# Single substitutions in a minibinder against a DUF600 domain-containing protein

The starting design was a 63-residue minibinder that rested two helices against its target, a DUF600 domain-containing protein from Actinomycetes. All structures and binding outcomes described here were computed, and none was measured.

Target sequence: MSENVTAELIRALVDHMGGPVVDWDGWESLAMILEFPGGEFNEAHGFLYSPDGTISAVASDSGAVRPAVDAYTDSHYQPGEARPVQVLVQFDRGSGKYTVSIEDADETRWKMTPRNRNEFRDGLRPRFD

Starting design: SSELRRKNLPEFAWLAKQFRYYRRIIRESPNPTEEDYEEFRAALEELEKLPEFREELEELLRQ

Computed backbone of the complex, before any changes:
Amino acid sequence: MSENVTAELIRALVDHMGGPVVDWDGWESLAMILEFPGGEFNEAHGFLYSPDGTISAVASDSGAVRPAVDAYTDSHYQPGEARPVQVLVQFDRGSGKYTVSIEDADETRWKMTPRNRNEFRDGLRPRFD
Amino acid sequence: SSELRRKNLPEFAWLAKQFRYYRRIIRESPNPTEEDYEEFRAALEELEKLPEFREELEELLRQ
């Protein structure tokens, strides 16, 4: 059986996400930002995208997803090696396509705040061609 | 309802963390910026959109 820590990470993020989502059955794609303040995973938050153009804010239960996040980083980094500061997970569930983007240095690249989330909404939308 | 609370808890938790962070900056920084105050107010506005957590929000405000 093939292990795929990235698929397990995506499944954990989806299985444990919540928020004021308009259509839990109809969402098409996901963009989730994982934050690692001081090198340690702390939170996962982002957006769900629906076919009608609706964008819903979501977050995943950080405690519930931590084992999958740790498995992902452990598979990509050696013990003692500096961990990422942010990770962007983008996933289209209809096609099964995904991208994981790593930021190793700039903690502000995808730093969402209560005021700036609208700037991120369209910019993080998954695009797979 | 308890289903709605369970579903929205992660968003509430994220917003509450943001609220406490900016409140701490305002209370402890020698020179909080206007942007810090605006983020604080925005976090509160978003929290108020989750009425199923009204009691938790009122407790947060008392801290």
């Amino acid at each position: 059986m093939s292990e795929n820590v990235t698929a397990e990470l995506i499944r954990a993020l989806v299985d444990h996400m919540g928020g004021p989502v308009v259509d839990w059955d109809g969402w098409e794609s996901l963009a989730m930002i994982l934050e690692f303040p001081g090198g340690e995973f702390n939170e996962a938050h982002g957006f769900l995208y629906s076919p009608d153009g609706t964008i819903s804010a979501v977050a995943s239960d950080s405690g519930a997803v931590r084992p999958a996040v740790d498995a992902y980083t452990d598979s990509h980094y050696q013990p003692g090696e500096a961990r990422p500061v942010q990770v962007l997970v983008q996933f289209d569930r209809g096609s099964g396509k995904y991208t994981v983007s790593i930021e190793d240095a700039d903690e502000t690249r995808w730093k969402m705040t209560p005021r700036n989330r609208n700037e991120f909404r369209d910019g993080l939308r998954p695009r797979f061609d | 309802s308890s289903e709605l609370r369970r579903k929205n808890l992660p968003e509430f938790a994220w917003l509450a963390k943001q609220f406490r962070y900016y409140r701490r900056i305002i209370r402890e920084s020698p020179n909080p910026t206007e942007e810090d105050y605006e983020e604080f107010r925005a976090a509160l506005e978003e929290l108020e959109k989750l009425p199923e957590f009204r009691e938790e929000l009122e407790e947060l405000l008392r801290q």

On binder helix 1, W14 lay against target H45, T113, P114 and R117 and hydrogen-bonded to target E43 and H45. Binder E11 formed a salt bridge with target R117, while binder K7 and P10 met the target loop around G18 and G19. On helix 2, binder E38, E39, A42 and A43 covered target residues T113 to R115, and binder E46 paired with target R117.

Each variant carried one substitution in the best design so far, called the reference, and was compared with it.

## Y22->L

In the presence of Y22->L, predicted binding to the target was diminished. The tyrosine, on binder helix 1, had only grazed target T113 and P114, and leucine kept just a marginal contact with P114. The shorter side chain may have covered this edge of the site less well, although such faint contacts explained little.

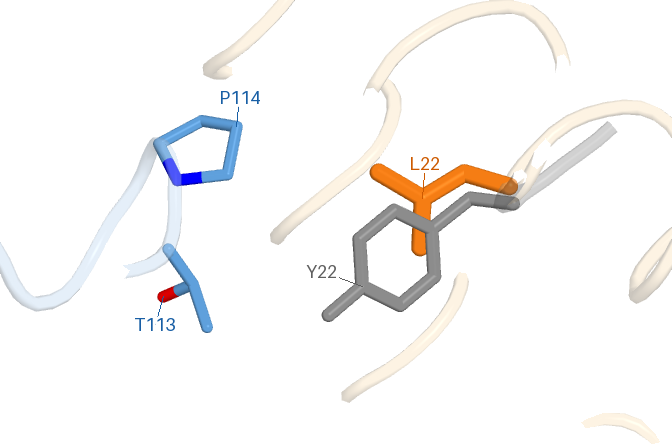
Y22->L beside target T113 and P114, with the old side chain in gray, the new one in orange and target residues in blue. Throughout, dashed lines are the polar contacts of just the one model drawn; the text goes by what most predictions agree on, which may be fewer bonds.

## K17->I

Against the reference, the K17->I variant lost on predicted affinity. The helix 1 lysine had hydrogen-bonded to target N42, whereas isoleucine made no lasting contact with the target. A short, branched hydrocarbon has neither the reach nor the hydrogen-bond donor of lysine, which probably accounted for the loss.

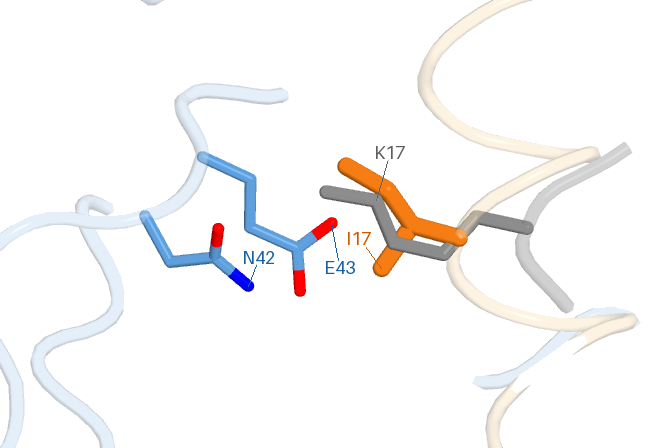
K17->I with target N42 and E43.

## W14->I

The W14->I variant seemed, as modelled, to bind less strongly than the reference. Isoleucine touched target E43 and A59 but gave up both hydrogen bonds of the tryptophan and its packing against target H45, T113, P114 and R117. The broad indole ring apparently bridged the target's strand and its T113 to R117 segment in a way that a smaller aliphatic group could not.

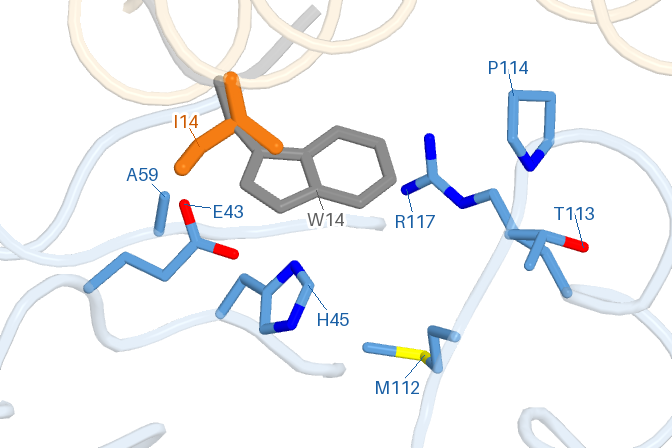
W14->I among target E43, H45, A59, T113, P114 and R117.

## Q18->R

For binding to the target, Q18->R was computed to be favorable. The helix 1 glutamine had rested against target P114, and arginine kept that contact while adding a salt bridge to target E43. Placing a long, positive side chain beside this carboxylate appeared to outweigh the loss of the salt bridge between binder E46 and target R117. The variant became the reference.

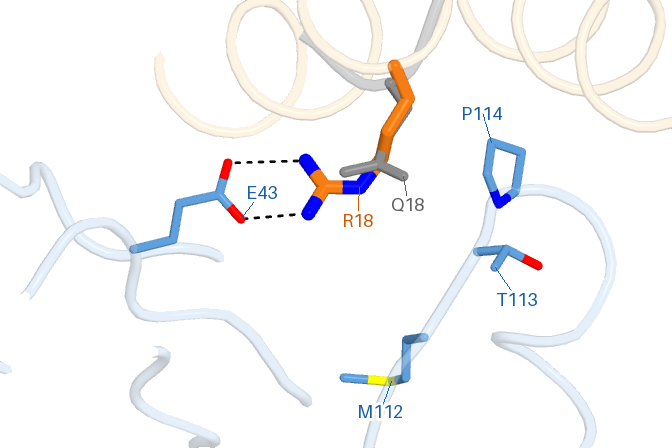
Q18->R with target E43, M112, T113 and P114.

## E39->N

E39->N probably made no difference to predicted binding. Like the glutamate it replaced on helix 2, asparagine hydrogen-bonded to target T113 and to the backbone of target R115, suggesting that these bonds mattered more than the negative charge. Elsewhere, binder E46 regained its salt bridge with target R117, and binder A42 lost contact with target R115. The substitution was not carried forward.

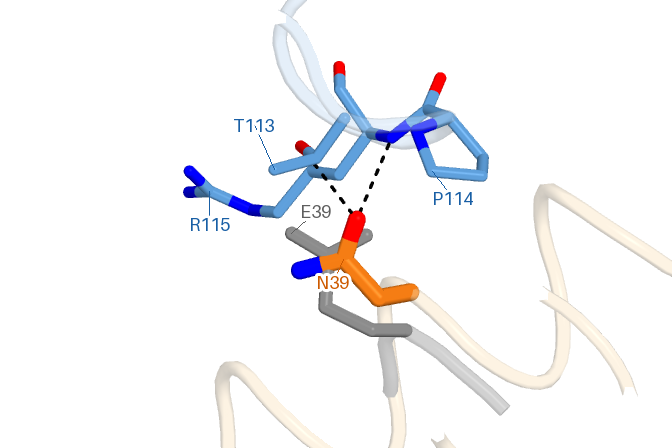
E39->N beside target T113, P114 and R115.

## W14->H

With W14->H present, predicted binding was greatly diminished. In the reference, the tryptophan hydrogen-bonded to target H45 and lay against that residue and target M112, T113, P114 and R117. The variant could not be placed reliably on the target, so its contacts were unknown. Histidine is aromatic and can donate a hydrogen bond, but its smaller, more polar ring presumably filled the site poorly.

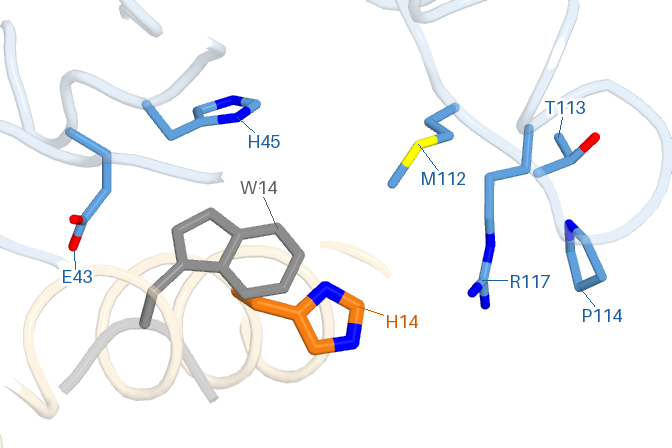
W14->H with target E43, H45, M112, T113, P114 and R117.

## E11->Y

Compared with the reference, the E11->Y variant lost on computed affinity. The glutamate had touched target P20 and formed a salt bridge with target R117. Tyrosine spread across target G19, P20 and A57 but offered R117 only a hydrogen bond. Neighboring contacts also changed, with binder W14 gaining target E43 and losing M112, and binder K17 losing a salt bridge to target E43. The added packing apparently did not make up for the missing charge.

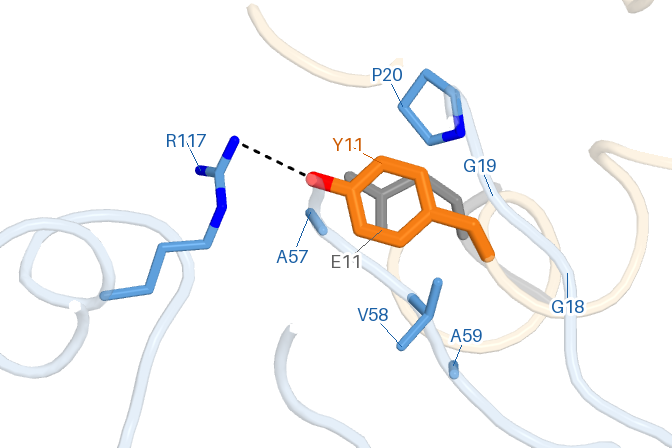
E11->Y near target G19, P20, A57 and R117.

## E11->Q

The E11->Q variant was predicted to bind far less strongly than the reference. Glutamine kept the contact with target P20 and hydrogen-bonded to target R117 and the backbone of target A57, but it could not form the salt bridge. Because glutamine and glutamate are nearly the same size, the result pointed to charge as the important property. A restored salt bridge from binder E46 to target R117 did not compensate.

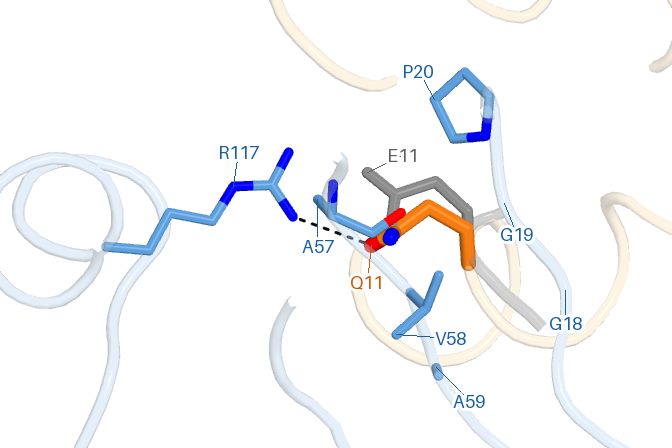
E11->Q near target P20, A57 and R117.

## E35->D

E35->D had no appreciable effect on modelled binding. The helix 2 glutamate had made no persistent contact with the target, while aspartate formed a salt bridge with target R115. That arginine was already paired with binder E38, so a second acidic partner may have had little to add. The reference was unchanged.

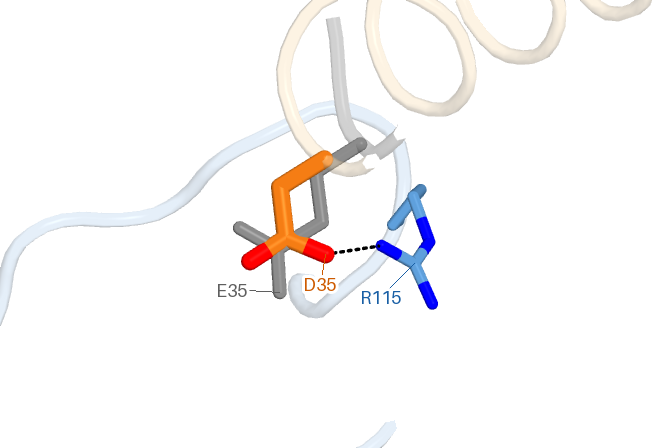
E35->D with target R115.

## P10->A

P10->A probably improved binding, and by a large predicted margin. The helix 1 proline had lain against target G18 and A59, whereas alanine met target A57, and the binder shifted on the target. In the new pose, binder E11 gained a second salt bridge, to target R121, binder R18 hydrogen-bonded to target H45, and binder L9 reached target P20. Binder K7 lost its backbone hydrogen bond to target G19, binder E11 left target P20, and binder K17 lost its hydrogen bond to target N42.

Alanine is small and lacks the ring that constrains the proline backbone, which may have let helix 1 settle into a better position. The benefit thus seemed to come from the rearranged interface more than from the methyl group's own contact. The P10->A/Q18->R design became the reference.

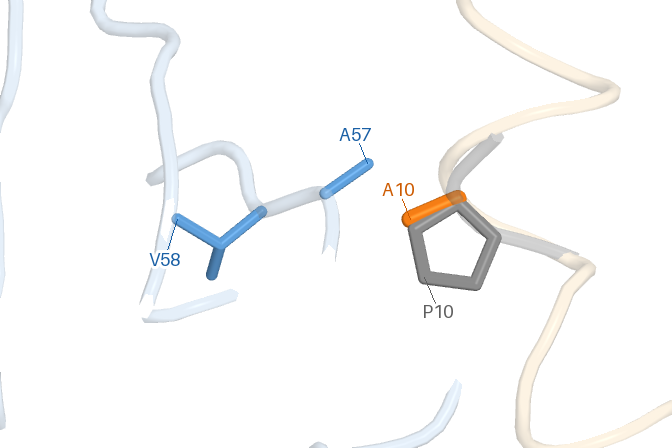
P10->A beside target A57 and V58, with the old binder laid onto the new pose.

## E11->D

In the presence of E11->D, predicted binding appeared unaffected. Aspartate lost the glutamate's contact with target A57 but kept both salt bridges, to target R117 and R121, consistent with charge mattering more than length. Binder R6 gained packing against target P20 and W24, while binder K7 came close to the like-charged target R121, and these changes may have offset each other. Glutamate was retained.

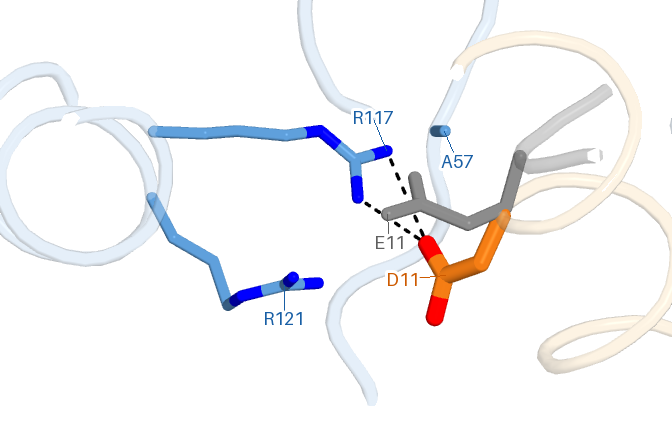
E11->D with target A57, R117 and R121.

## A42->I

Against the reference, the A42->I variant tied on predicted affinity. Both side chains lay against target P114 and R115 from helix 2, so the extra bulk found no new partner. The salt bridge to target R115 passed from binder E38 to binder E39. The position seemed to tolerate a larger nonpolar group without benefiting from it, and alanine was kept.

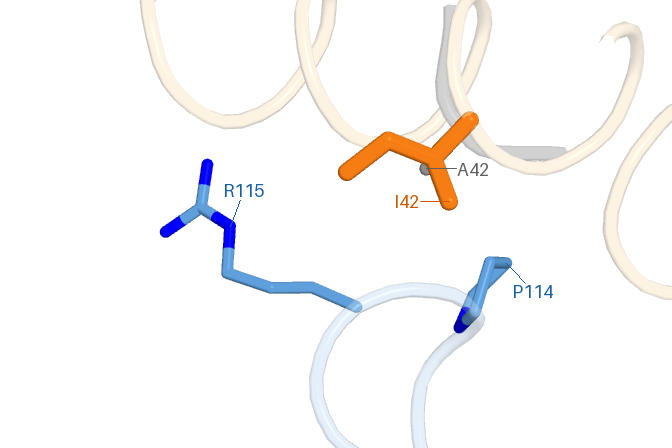
A42->I against target P114 and R115.

## W14->H in the current reference

This W14->H variant seemed, in the prediction, to bind far less strongly than the reference. The binder adopted a different pose in which histidine held no stable contact, leaving none of the tryptophan's interactions with target H45, M112, T113, P114 and R117. The contacts gained with P10->A had apparently not relieved the dependence on the large ring.

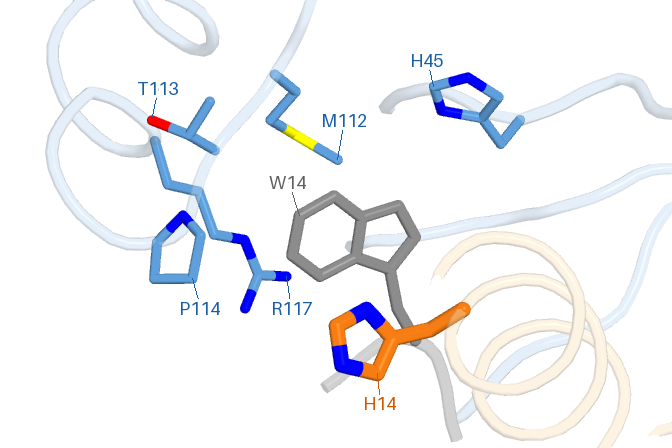
W14->H with target H45, M112, T113, P114 and R117.

## E11->W

E11->W was computed to be strongly unfavorable for binding. Tryptophan lay across target G19, P20, A57, V58 and R117, but the salt bridges to target R117 and R121 were gone. The pose shifted, restoring the backbone bond from binder K7 to target G19 while separating binder L9 from target P20 and breaking the salt bridge from binder K17 to target E43. As with tyrosine, broad aromatic contact appeared to be a poor exchange for a carboxylate facing arginine.

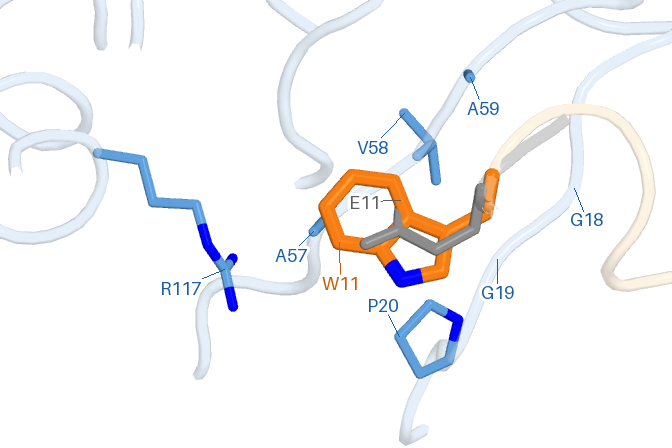
E11->W near target G19, P20, A57, V58 and R117, with the old binder laid onto the new pose.

## L9->K

L9->K probably left modelled binding unchanged. The helix 1 leucine had touched target P20, and lysine found no steady partner. This peripheral contact therefore seemed to contribute little, and it was unlikely to have been the main source of the gain from P10->A. Leucine stayed in the reference.

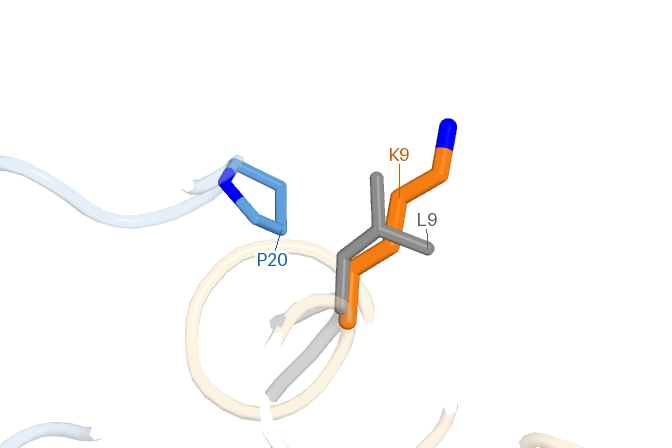
L9->K beside target P20.

## E39->L

With E39->L in place, predicted binding was sharply diminished. Leucine still touched target T113 but could not hydrogen-bond to it or to the backbone of target R115. Packing against R115 was also lost, both here and at binder E38, and new contacts, including a salt bridge from binder E45 to target R115, did not compensate. Together with the tolerated asparagine, this suggested that binder position 39 needed a hydrogen-bond acceptor, charged or not.

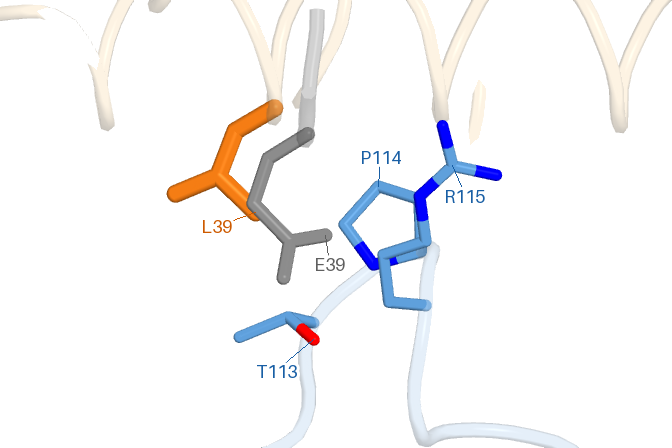
E39->L beside target T113, P114 and R115.

## Y22->H

Against the reference, the Y22->H variant lost heavily on predicted affinity. The tyrosine now lay against target P114, whereas histidine made no sustained contact. Binder E39 also lost its hydrogen bonds to target T113 and the R115 backbone, and binder E38 no longer packed against target R115. Tyrosine may therefore have both covered the proline and helped to position helix 2, a role that the earlier leucine may also have been too small to fill.

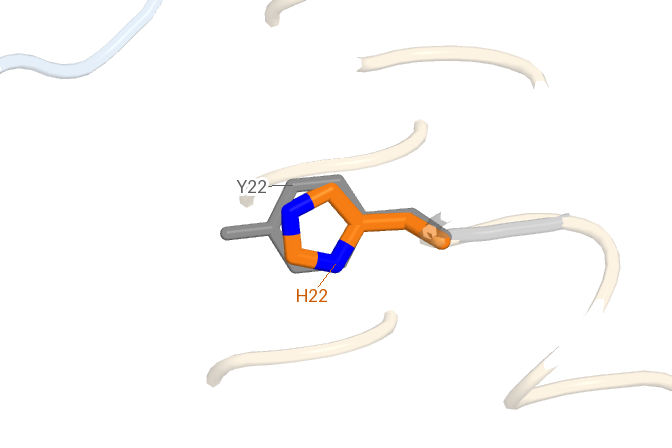
Y22->H with the old binder laid onto the new pose and no target residue near enough to be drawn.

## W14->A

The W14->A variant was predicted to bind far less strongly than the reference. Cutting the side chain to a methyl group removed the ring that had joined target H45 to target M112, T113, P114 and R117, and no dependable model of the complex emerged. As with isoleucine and histidine, the result implied that a smaller residue could not stand in for tryptophan.

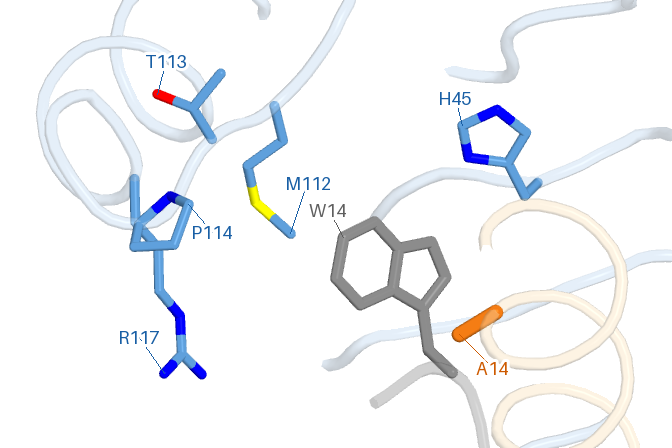
W14->A with target H45, M112, T113, P114 and R117.

## Final design and target preferences

The best design overall was P10->A/Q18->R. It was predicted to bind far better than the starting design, and its interface was modelled with confidence.

Final design: SSELRRKNLAEFAWLAKRFRYYRRIIRESPNPTEEDYEEFRAALEELEKLPEFREELEELLRQ

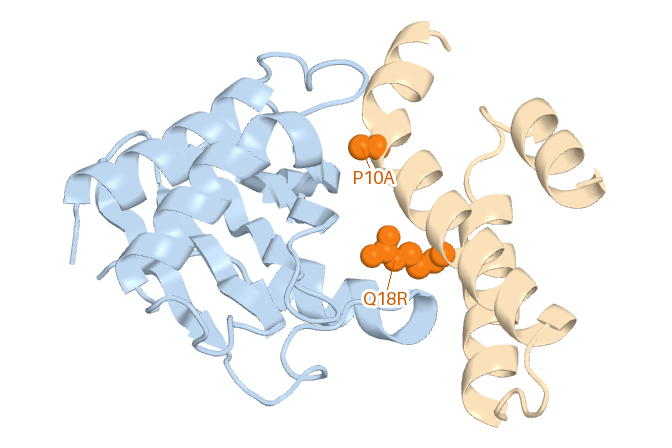
The whole final complex, with the target in pale blue, the binder in pale orange and the P10->A/Q18->R side chains as orange spheres.

The predictions favored an interface built around tryptophan at binder position 14, spanning target H45 and the M112 to R117 segment, with complementary charges nearby. These were glutamate or aspartate at binder position 11, facing target R117 and R121, and lysine and arginine at binder positions 17 and 18, facing target E43. They also favored alanine over proline at binder position 10, tyrosine at 22 against target P114, and a hydrogen-bond acceptor such as glutamate or asparagine at 39 for target T113 and the R115 backbone.

The changes to avoid in the binder, by the same predictions, were a smaller residue at position 14 or 22, a neutral one at 11 even when it touched more of the target, and an aliphatic one at 17 or 39. Binder positions 9, 35 and 42 each tolerated the one substitution tried, but neither an extra salt bridge nor extra bulk there improved predicted binding.